Reading the interface of a minibinder against a DUF4142 protein

The target, a DUF4142 domain-containing protein from Cytophagales: MKRLLIFTLTMLSISSVIMAQSESENITEIIDELTSKWDGEAVNLGKYEGLSEYCQNRTYRVEMVRLLNKIHHYDTVLYQTVKAKYDESSDQEAKATLDDIEHVEEKYTTKSFLDFLHKECNKFNDVEKNYGKKGGSKYIKETESLEKEAGKYIEVITQRIDLIDEHVHHLSDL

The starting minibinder, 82 residues long: GIDLEEVESVEDLKELFDQMDVDFDEFVENSKGKSFVDVYDSFFAYAVASYFSLDSIDDFSEYRQHAKEKAKILFKYIKEQE

The predicted pose of the binder on its target:
């Protein structure tokens, strides 16, 4: 009941934005616009070149926030677009897509990804403070361990981008 | 210091930008000609990226909404400078 109410309220809000950008409530036109915008933005990991650069360079952190916000936006619009298609036609393929999107959306929040990466930055800064010298074996070992842990989260972000790409292009077949 | 929720004026924005170590005048100059969405996205990204711990942000959705509201003050100022 609350999930349905929350999605309905979100649908009305996003639908208003989509309708303000389009003079038609035609779902096909909305799907075409979504796909075109997604392809045109060429969403990718961007500036991330490792934990050291991320932690030391605010520009990389800013770009990560922008990327995560973009992922969040497309997750939301994808869900609402597929939901509208399912409500219109009761299409079983749309239902299956909606179930996939709903599950993944609940797993991801911009905050949870940023919290992890920022905690890794705090650990990285402690390693710099404690061992402060490049090339020492302890420094290398600790920083490589932190890079490996951060890399797991970066891979999740990359997989999320690939999944959005898959769903967006699948929309044209619904 | 000043929290995002306490921003009510351009002078408050300047104080917030100083706390974030972001050059306010440079941000404004670089934002000329951009849409509200672009300005808001940049502003929010800098505000979040200035934290090394997000534990002080209890409700991230609420923080987004506050940032969007305060970005309206910033956007109005930017348009006045164009």
């Amino acid at each position: 009941m609350k999930r349905l109410l929350i999605f309905t309220l979100t649908m009305l809000s996003i639908s208003s934005v989509i309708m303000a950008q389009s003079e038609s409530e035609n779902i096909t036109e909305i799907i075409d616009e979504l796909t075109s915008k997604w392809d045109g933005e060429a969403v990718n990991l961007g500036k991330y070149e490792g934990l050291s650069e991320y932690c030391q360079n605010r520009t990389y952190r800013v770009e990560m926030v922008r990327l995560l916000n973009k992922i969040h936006h497309y997750d939301t619009v994808l869900y609402q677009t597929v939901k509208a298609k399912y409500d219109e036609s009761s299409d079983q393929e749309a239902k299956a897509t909606l179930d996939d999107i709903e599950h993944v959306e609940e797993k991801y929040t911009t905050k949870s990804f940023l919290d992890f990466l920022h905690k890794e930055c705090n650990k990285f800064n402690d390693v710099e403070k404690n061992y402060g010298k490049k090339g020492g074996s302890k420094y290398i070992k600790e920083t490589e361990s932190l890079e490996k842990e951060a890399g797991k989260y970066i891979e999740v972000i990359t997989q999320r981008i690939d999944l959005i790409d898959e769903h967006v292009h699948h929309l044209s077949d619904l | 210091g000043i929290d995002l929720e306490e921003v009510e004026s351009v002078e408050d924005l300047k104080e917030l930008f100083d706390q974030m170590d972001v050059d306010f005048d440079e941000f404004v100059e670089n934002s000329k000609g951009k849409s509200f969405v672009d300005v808001y996205d940049s502003f929010f990204a800098y505000a979040v990226a200035s934290y090394f711990s997000l534990d002080s942000i209890d409700d991230f959705s609420e923080y987004r909404q506050h940032a969007k509201e305060k970005a309206k003050i910033l956007f109005k100022y930017i348009k006045e400078q164009e």

The site is a helical surface rich in charged side chains. At the start, F44, A45, Y46, V48 and A49 of binder helix 3 lie along target R58, R61, V62, V65 and N69. Binder L54 and F60 cover a second patch, formed by target T110, K111, L114 and D115. All structures here are computed, and each verdict on binding is a prediction from a modeled interface score, not a measurement. Mutations always refer to the binder.

Q: Trial 1 is F60L. In helix 4, F60 rests against target T110 and K111. How does leucine compare?

A: It is inferior to the start by the score. No reliable pose emerges, so new contacts are unknown, but leucine may cover the patch less fully than a flat ring.

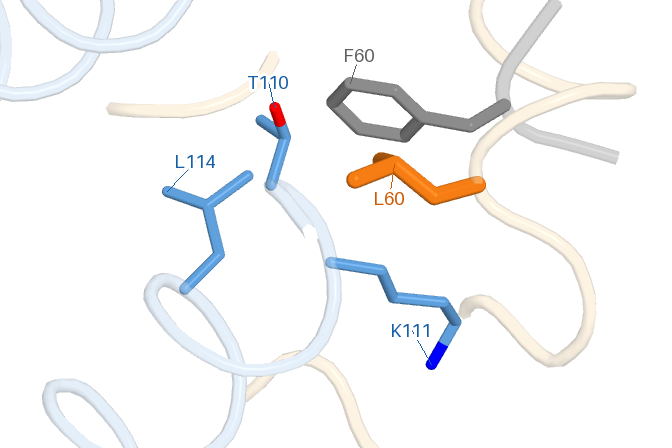
F60L beside target T110, K111 and L114, with the old side chain gray, the new one orange and target residues blue. The close-ups each come from a single predicted structure, whose polar contacts are dashed; a bond that most other predictions lack is treated as absent in the text.

Q: Trial 2 is V48M, at a helix 3 valine that touches target V65. What follows?

A: By the score, the variant is inferior, and the start remains the running best. Its placement is uncertain; a longer side chain may be hard to accommodate here.

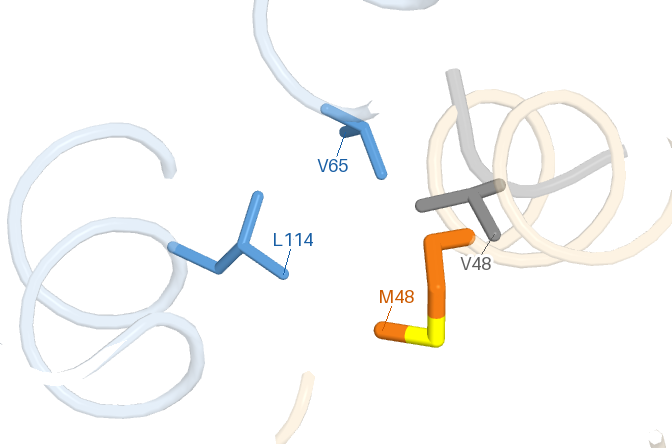
V48M with target V65 and L114.

Q: Trial 3, F60Y, adds a hydroxyl to the ring lying on target T110 and K111. Does that matter?

A: Yes, tyrosine is inferior by the score. There is no dependable pose to inspect, though the hydroxyl could lack room or a hydrogen-bond partner.

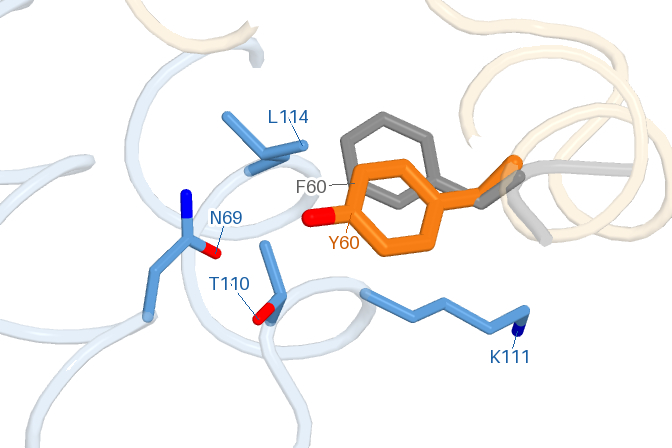
F60Y with target N69, T110, K111 and L114.

Q: Trial 4 is K68F, at a helix 4 lysine with no persistent target contact. How does it fare?

A: It is superior by the score and becomes the running best. F68 has no persistent contact either, but the binder shifts and its D38 gains a salt bridge to target K37. The benefit may be indirect, perhaps through hydrophobic packing within the binder.

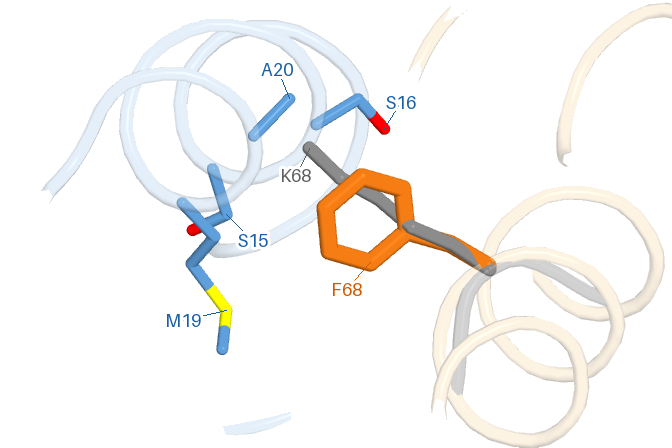
K68F near target S15, S16, M19 and A20, with the old binder overlaid on the new pose.

Q: Trial 5, F68V, exchanges that ring, which has no steady target partner, for a small branched side chain. What happens?

A: Valine is inferior by the score, so F68 stays. The pose moves, and V68 also lacks a steady partner. Contacts do not explain the result, although valine offers less hydrophobic bulk and suits helices poorly.

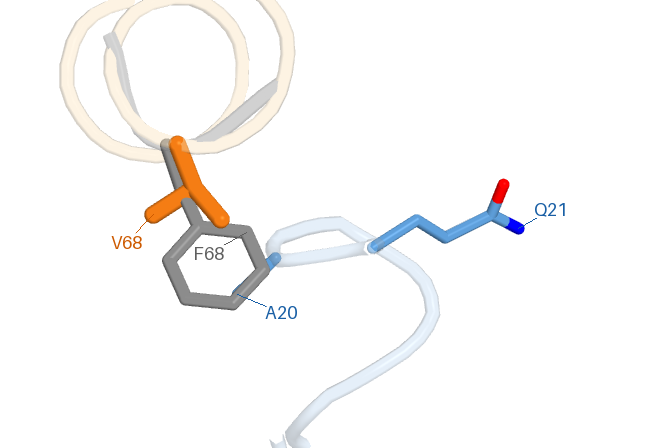
F68V near target A20 and Q21, with the old binder overlaid on the new pose.

Q: Trial 6 is F44H, where the helix 3 phenylalanine lies against target V65 and N69. What does a polar ring do?

A: The result is inferior by the score. H44 hydrogen-bonds to target N69 but gives up V65. In the altered pose, the backbone of binder A49 bonds to target R61, while binder A45 leaves target V62 and R66 and binder D38 loses its salt bridge. The new bonds probably cannot repay the lost packing.

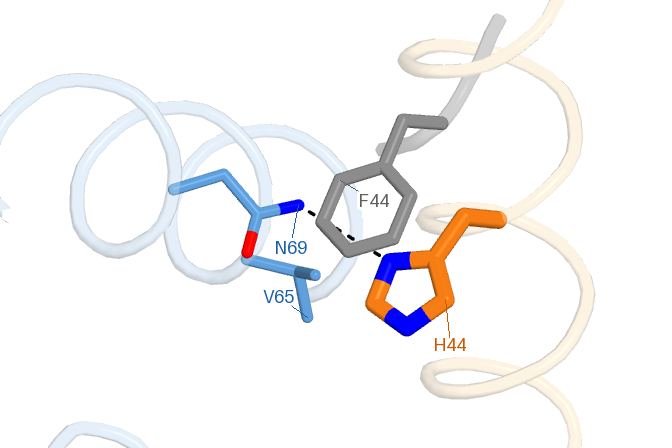
F44H with target V65 and N69.

Q: Trial 7, F60W, enlarges the ring that meets target T110 and K111. How does that turn out?

A: Tryptophan is far inferior by the score and yields no trustworthy pose. Together with leucine and tyrosine, it suggests a space closely matched to phenylalanine.

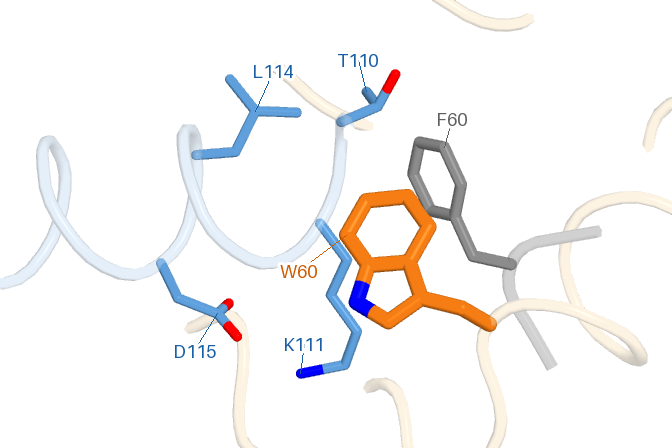
F60W with target T110, K111, L114 and D115.

Q: Trial 8 is L54Y, at a loop leucine nestled against target K111, L114 and D115. What is the effect?

A: This variant is far inferior to the running best by the score. Its contacts cannot be assigned reliably, but a long, rigid ring may not fit where leucine does.

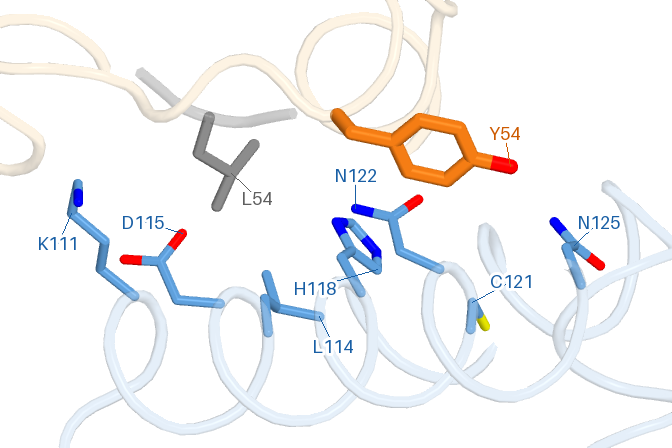
L54Y overlaid on the earlier pose, with nearby target residues including K111, L114, D115 and H118.

Q: Trial 9 is F36H, at a helix 3 position with no regular target contact. Does anything change?

A: The design is inferior by the score. H36 makes no regular contact, yet the binder moves, breaking the links from its D38 to target K37 and its S42 to target R66. F36 may support the fold that positions them.

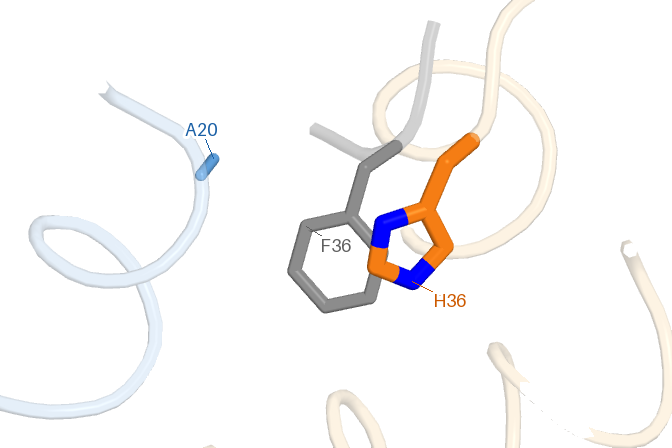
F36H with target A20.

Q: Trial 10 is A49L. This helix 3 alanine touches target R61 and V62. How does a larger side chain fare?

A: Leucine is superior by the score and joins K68F in the running best. It keeps both contacts and reaches target V65. As the pose adjusts, binder Y46 meets target R58, while binder D38, A45 and V48 lose contacts with target K37, R66 and V65, respectively. Fuller coverage of the two target valines plausibly outweighs those losses.

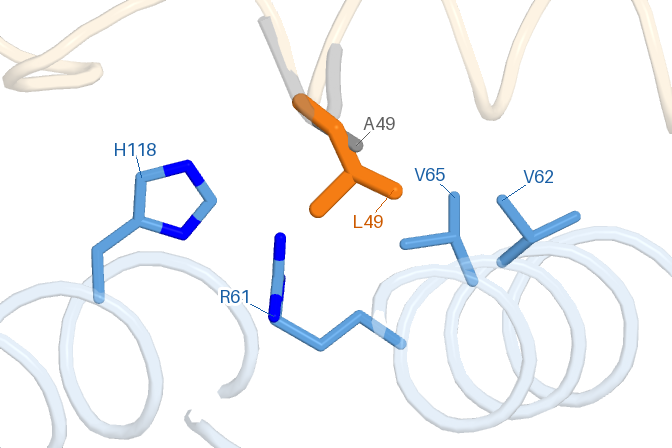
A49L with target R61, V62, V65 and H118, with the old binder overlaid on the new pose.

Q: Trial 11, D3K, reverses the charge of a loop residue with no lasting target contact. What results?

A: The two designs are about level by the score, and D3 is kept. K3 finds no partner, probably because it is far from the site. Binder F68 picks up target V17 without evident benefit.

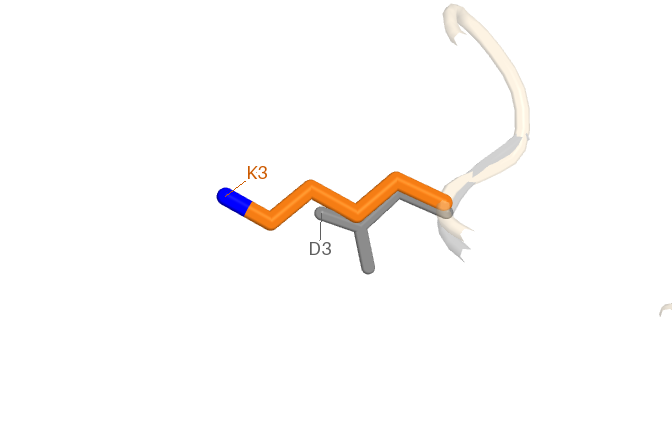
D3K, with the old binder overlaid on the new pose and no target residue near enough to draw.

Q: Trial 12 is D55P. This loop aspartate forms a salt bridge with target K111 but also sits near negatively charged target D115. How does proline compare?

A: By the score, proline is inferior. P55 only grazes target K111, and the pose shifts. Losing the bridge, or constraining the loop, may cost more than relieving the repulsion gains.

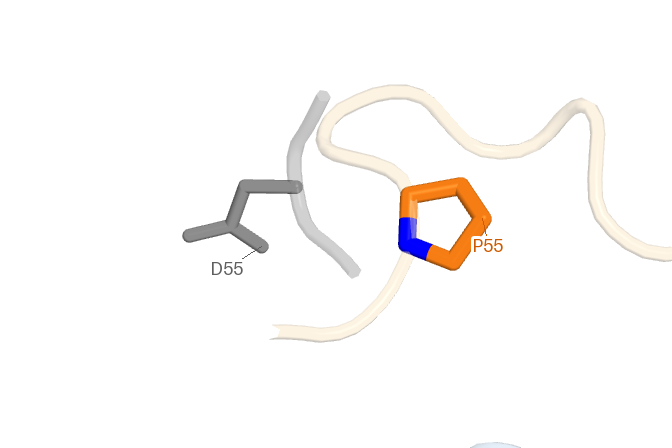
D55P, with the old binder overlaid on the new pose and no target residue within drawing range.

Q: Trial 13 is F68I. In the running best, F68 now touches target L12. What does isoleucine do?

A: The score is essentially unchanged, and F68 remains. I68 lies against target S13 and I14, while binder F36 and D41 gain packing with target V17 and N69, respectively. Position 68 may need only a hydrophobic group larger than valine, although valine was tried before A49L.

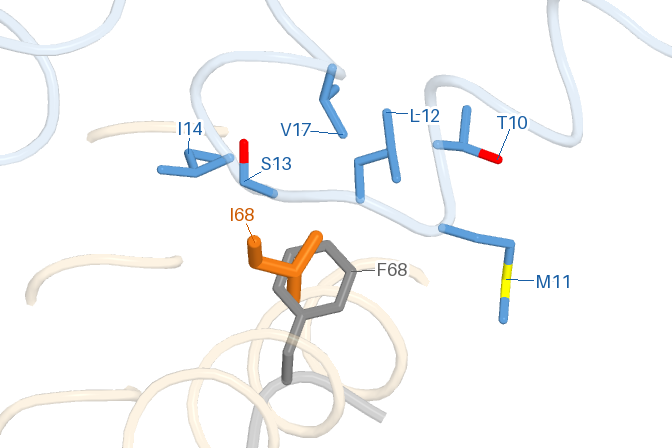
F68I with target T10, M11, L12, S13, I14 and V17.

Q: Trial 14 is V48W, at a helix 3 valine that now just brushes target L114. What comes of it?

A: The mutation is inferior by the score. W48 does pack against target L114, and binder F52 and F60 gain target H118 and L114, respectively. However, the shifted binder loses the bridge from its D38 to target R66 and the contact from its L54 to target L114. Although binder D55 moves clear of target D115, the added bulk seems to displace more useful contacts.

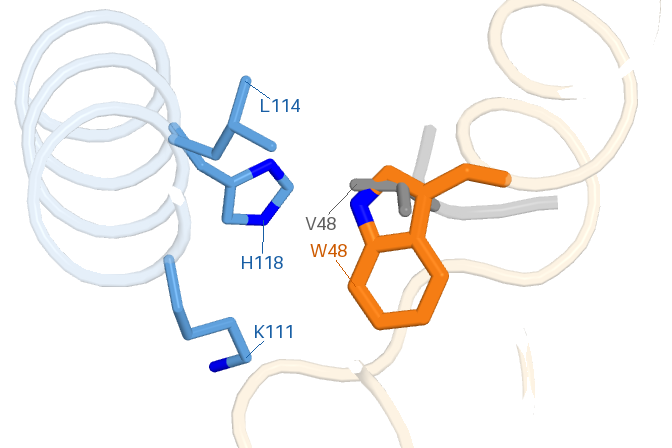
V48W with target K111, L114 and H118.

Q: Trial 15 is D41Q. In helix 3, D41 hydrogen-bonds to target N69 and H73 and pairs with target K70. How does a neutral amide fare?

A: It roughly ties by the score and is not carried forward. Q41 packs against target R66 and N69 and hydrogen-bonds to N69, which also gains a bond from binder Y40. Gains and losses appear to balance.

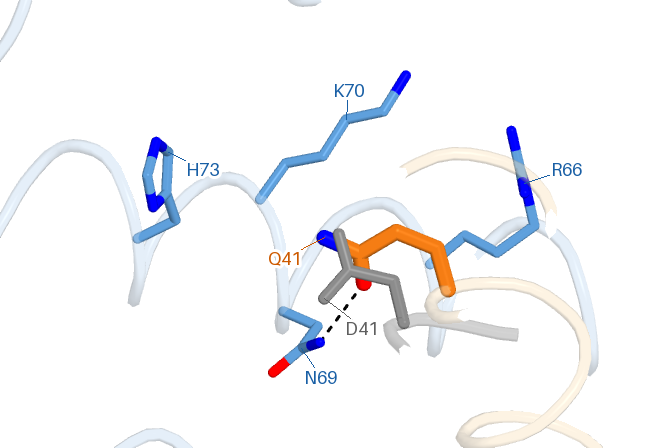
D41Q with target R66, N69, K70 and H73.

Q: Trial 16 is D41S, replacing the same partner of target N69, K70 and H73. What about serine?

A: Serine is superior by the score and enters the running best. Like glutamine, it touches target R66 and N69 and hydrogen-bonds to N69. Binder S35 also gains a hydrogen bond to target E41, and binder V37 and D38 settle against target H73 and K70, though binder L54 leaves target D115. Since glutamine also removes the charge, serine's small size is the likelier advantage, letting this end of the helix approach more closely.

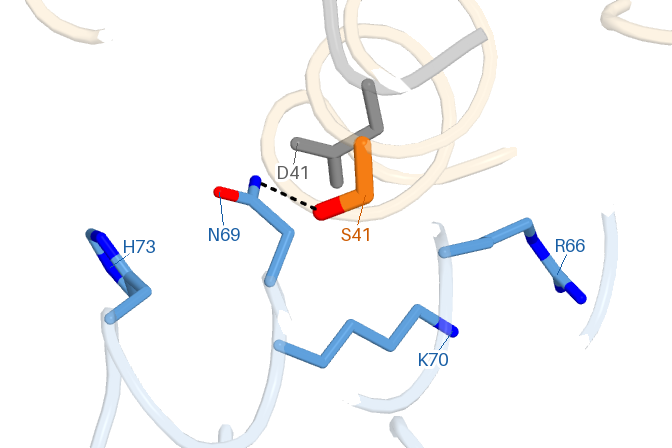
D41S with target R66, N69, K70 and H73.

The overall best is D41S+A49L+K68F, far superior to the start by the score and with a confidently predicted interface. Its sequence: GIDLEEVESVEDLKELFDQMDVDFDEFVENSKGKSFVDVYSSFFAYAVLSYFSLDSIDDFSEYRQHAFEKAKILFKYIKEQE

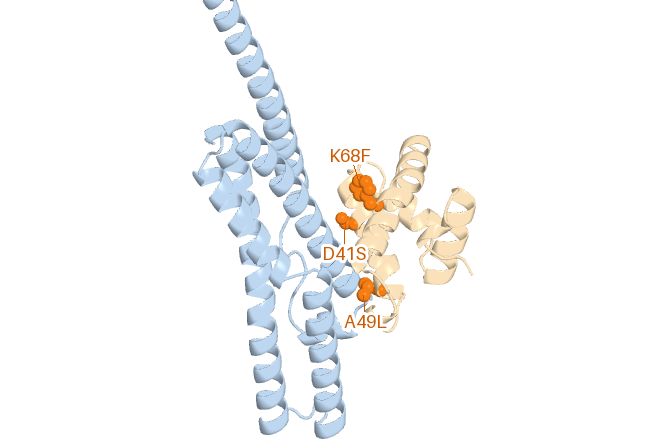
The final complex, with the target pale blue, the binder pale orange and the side chains of D41S+A49L+K68F as orange spheres.

The predictions favor a binder helix with a hydrophobic face over target V62 and V65, using phenylalanine at 44 and leucine at 49 alongside A45 and Y46. At the polar end they favor a small serine at 41 against target N69, with binder D38 bridging to target R66 and K70. Binder S42 hydrogen-bonds to target R66, and binder R64 to target N69, H72 and T110, though neither position was varied.

On the patch around target T110, K111 and L114, the predictions favor binder L54, D55 and F60 as they stand. Outside the main interface, they prefer phenylalanine to histidine at binder position 36, and phenylalanine or isoleucine at 68. They disfavor extra bulk at 48, tyrosine at 54, a polar ring at 44, proline at 55, and a smaller, larger or hydroxyl-bearing substitute for F60.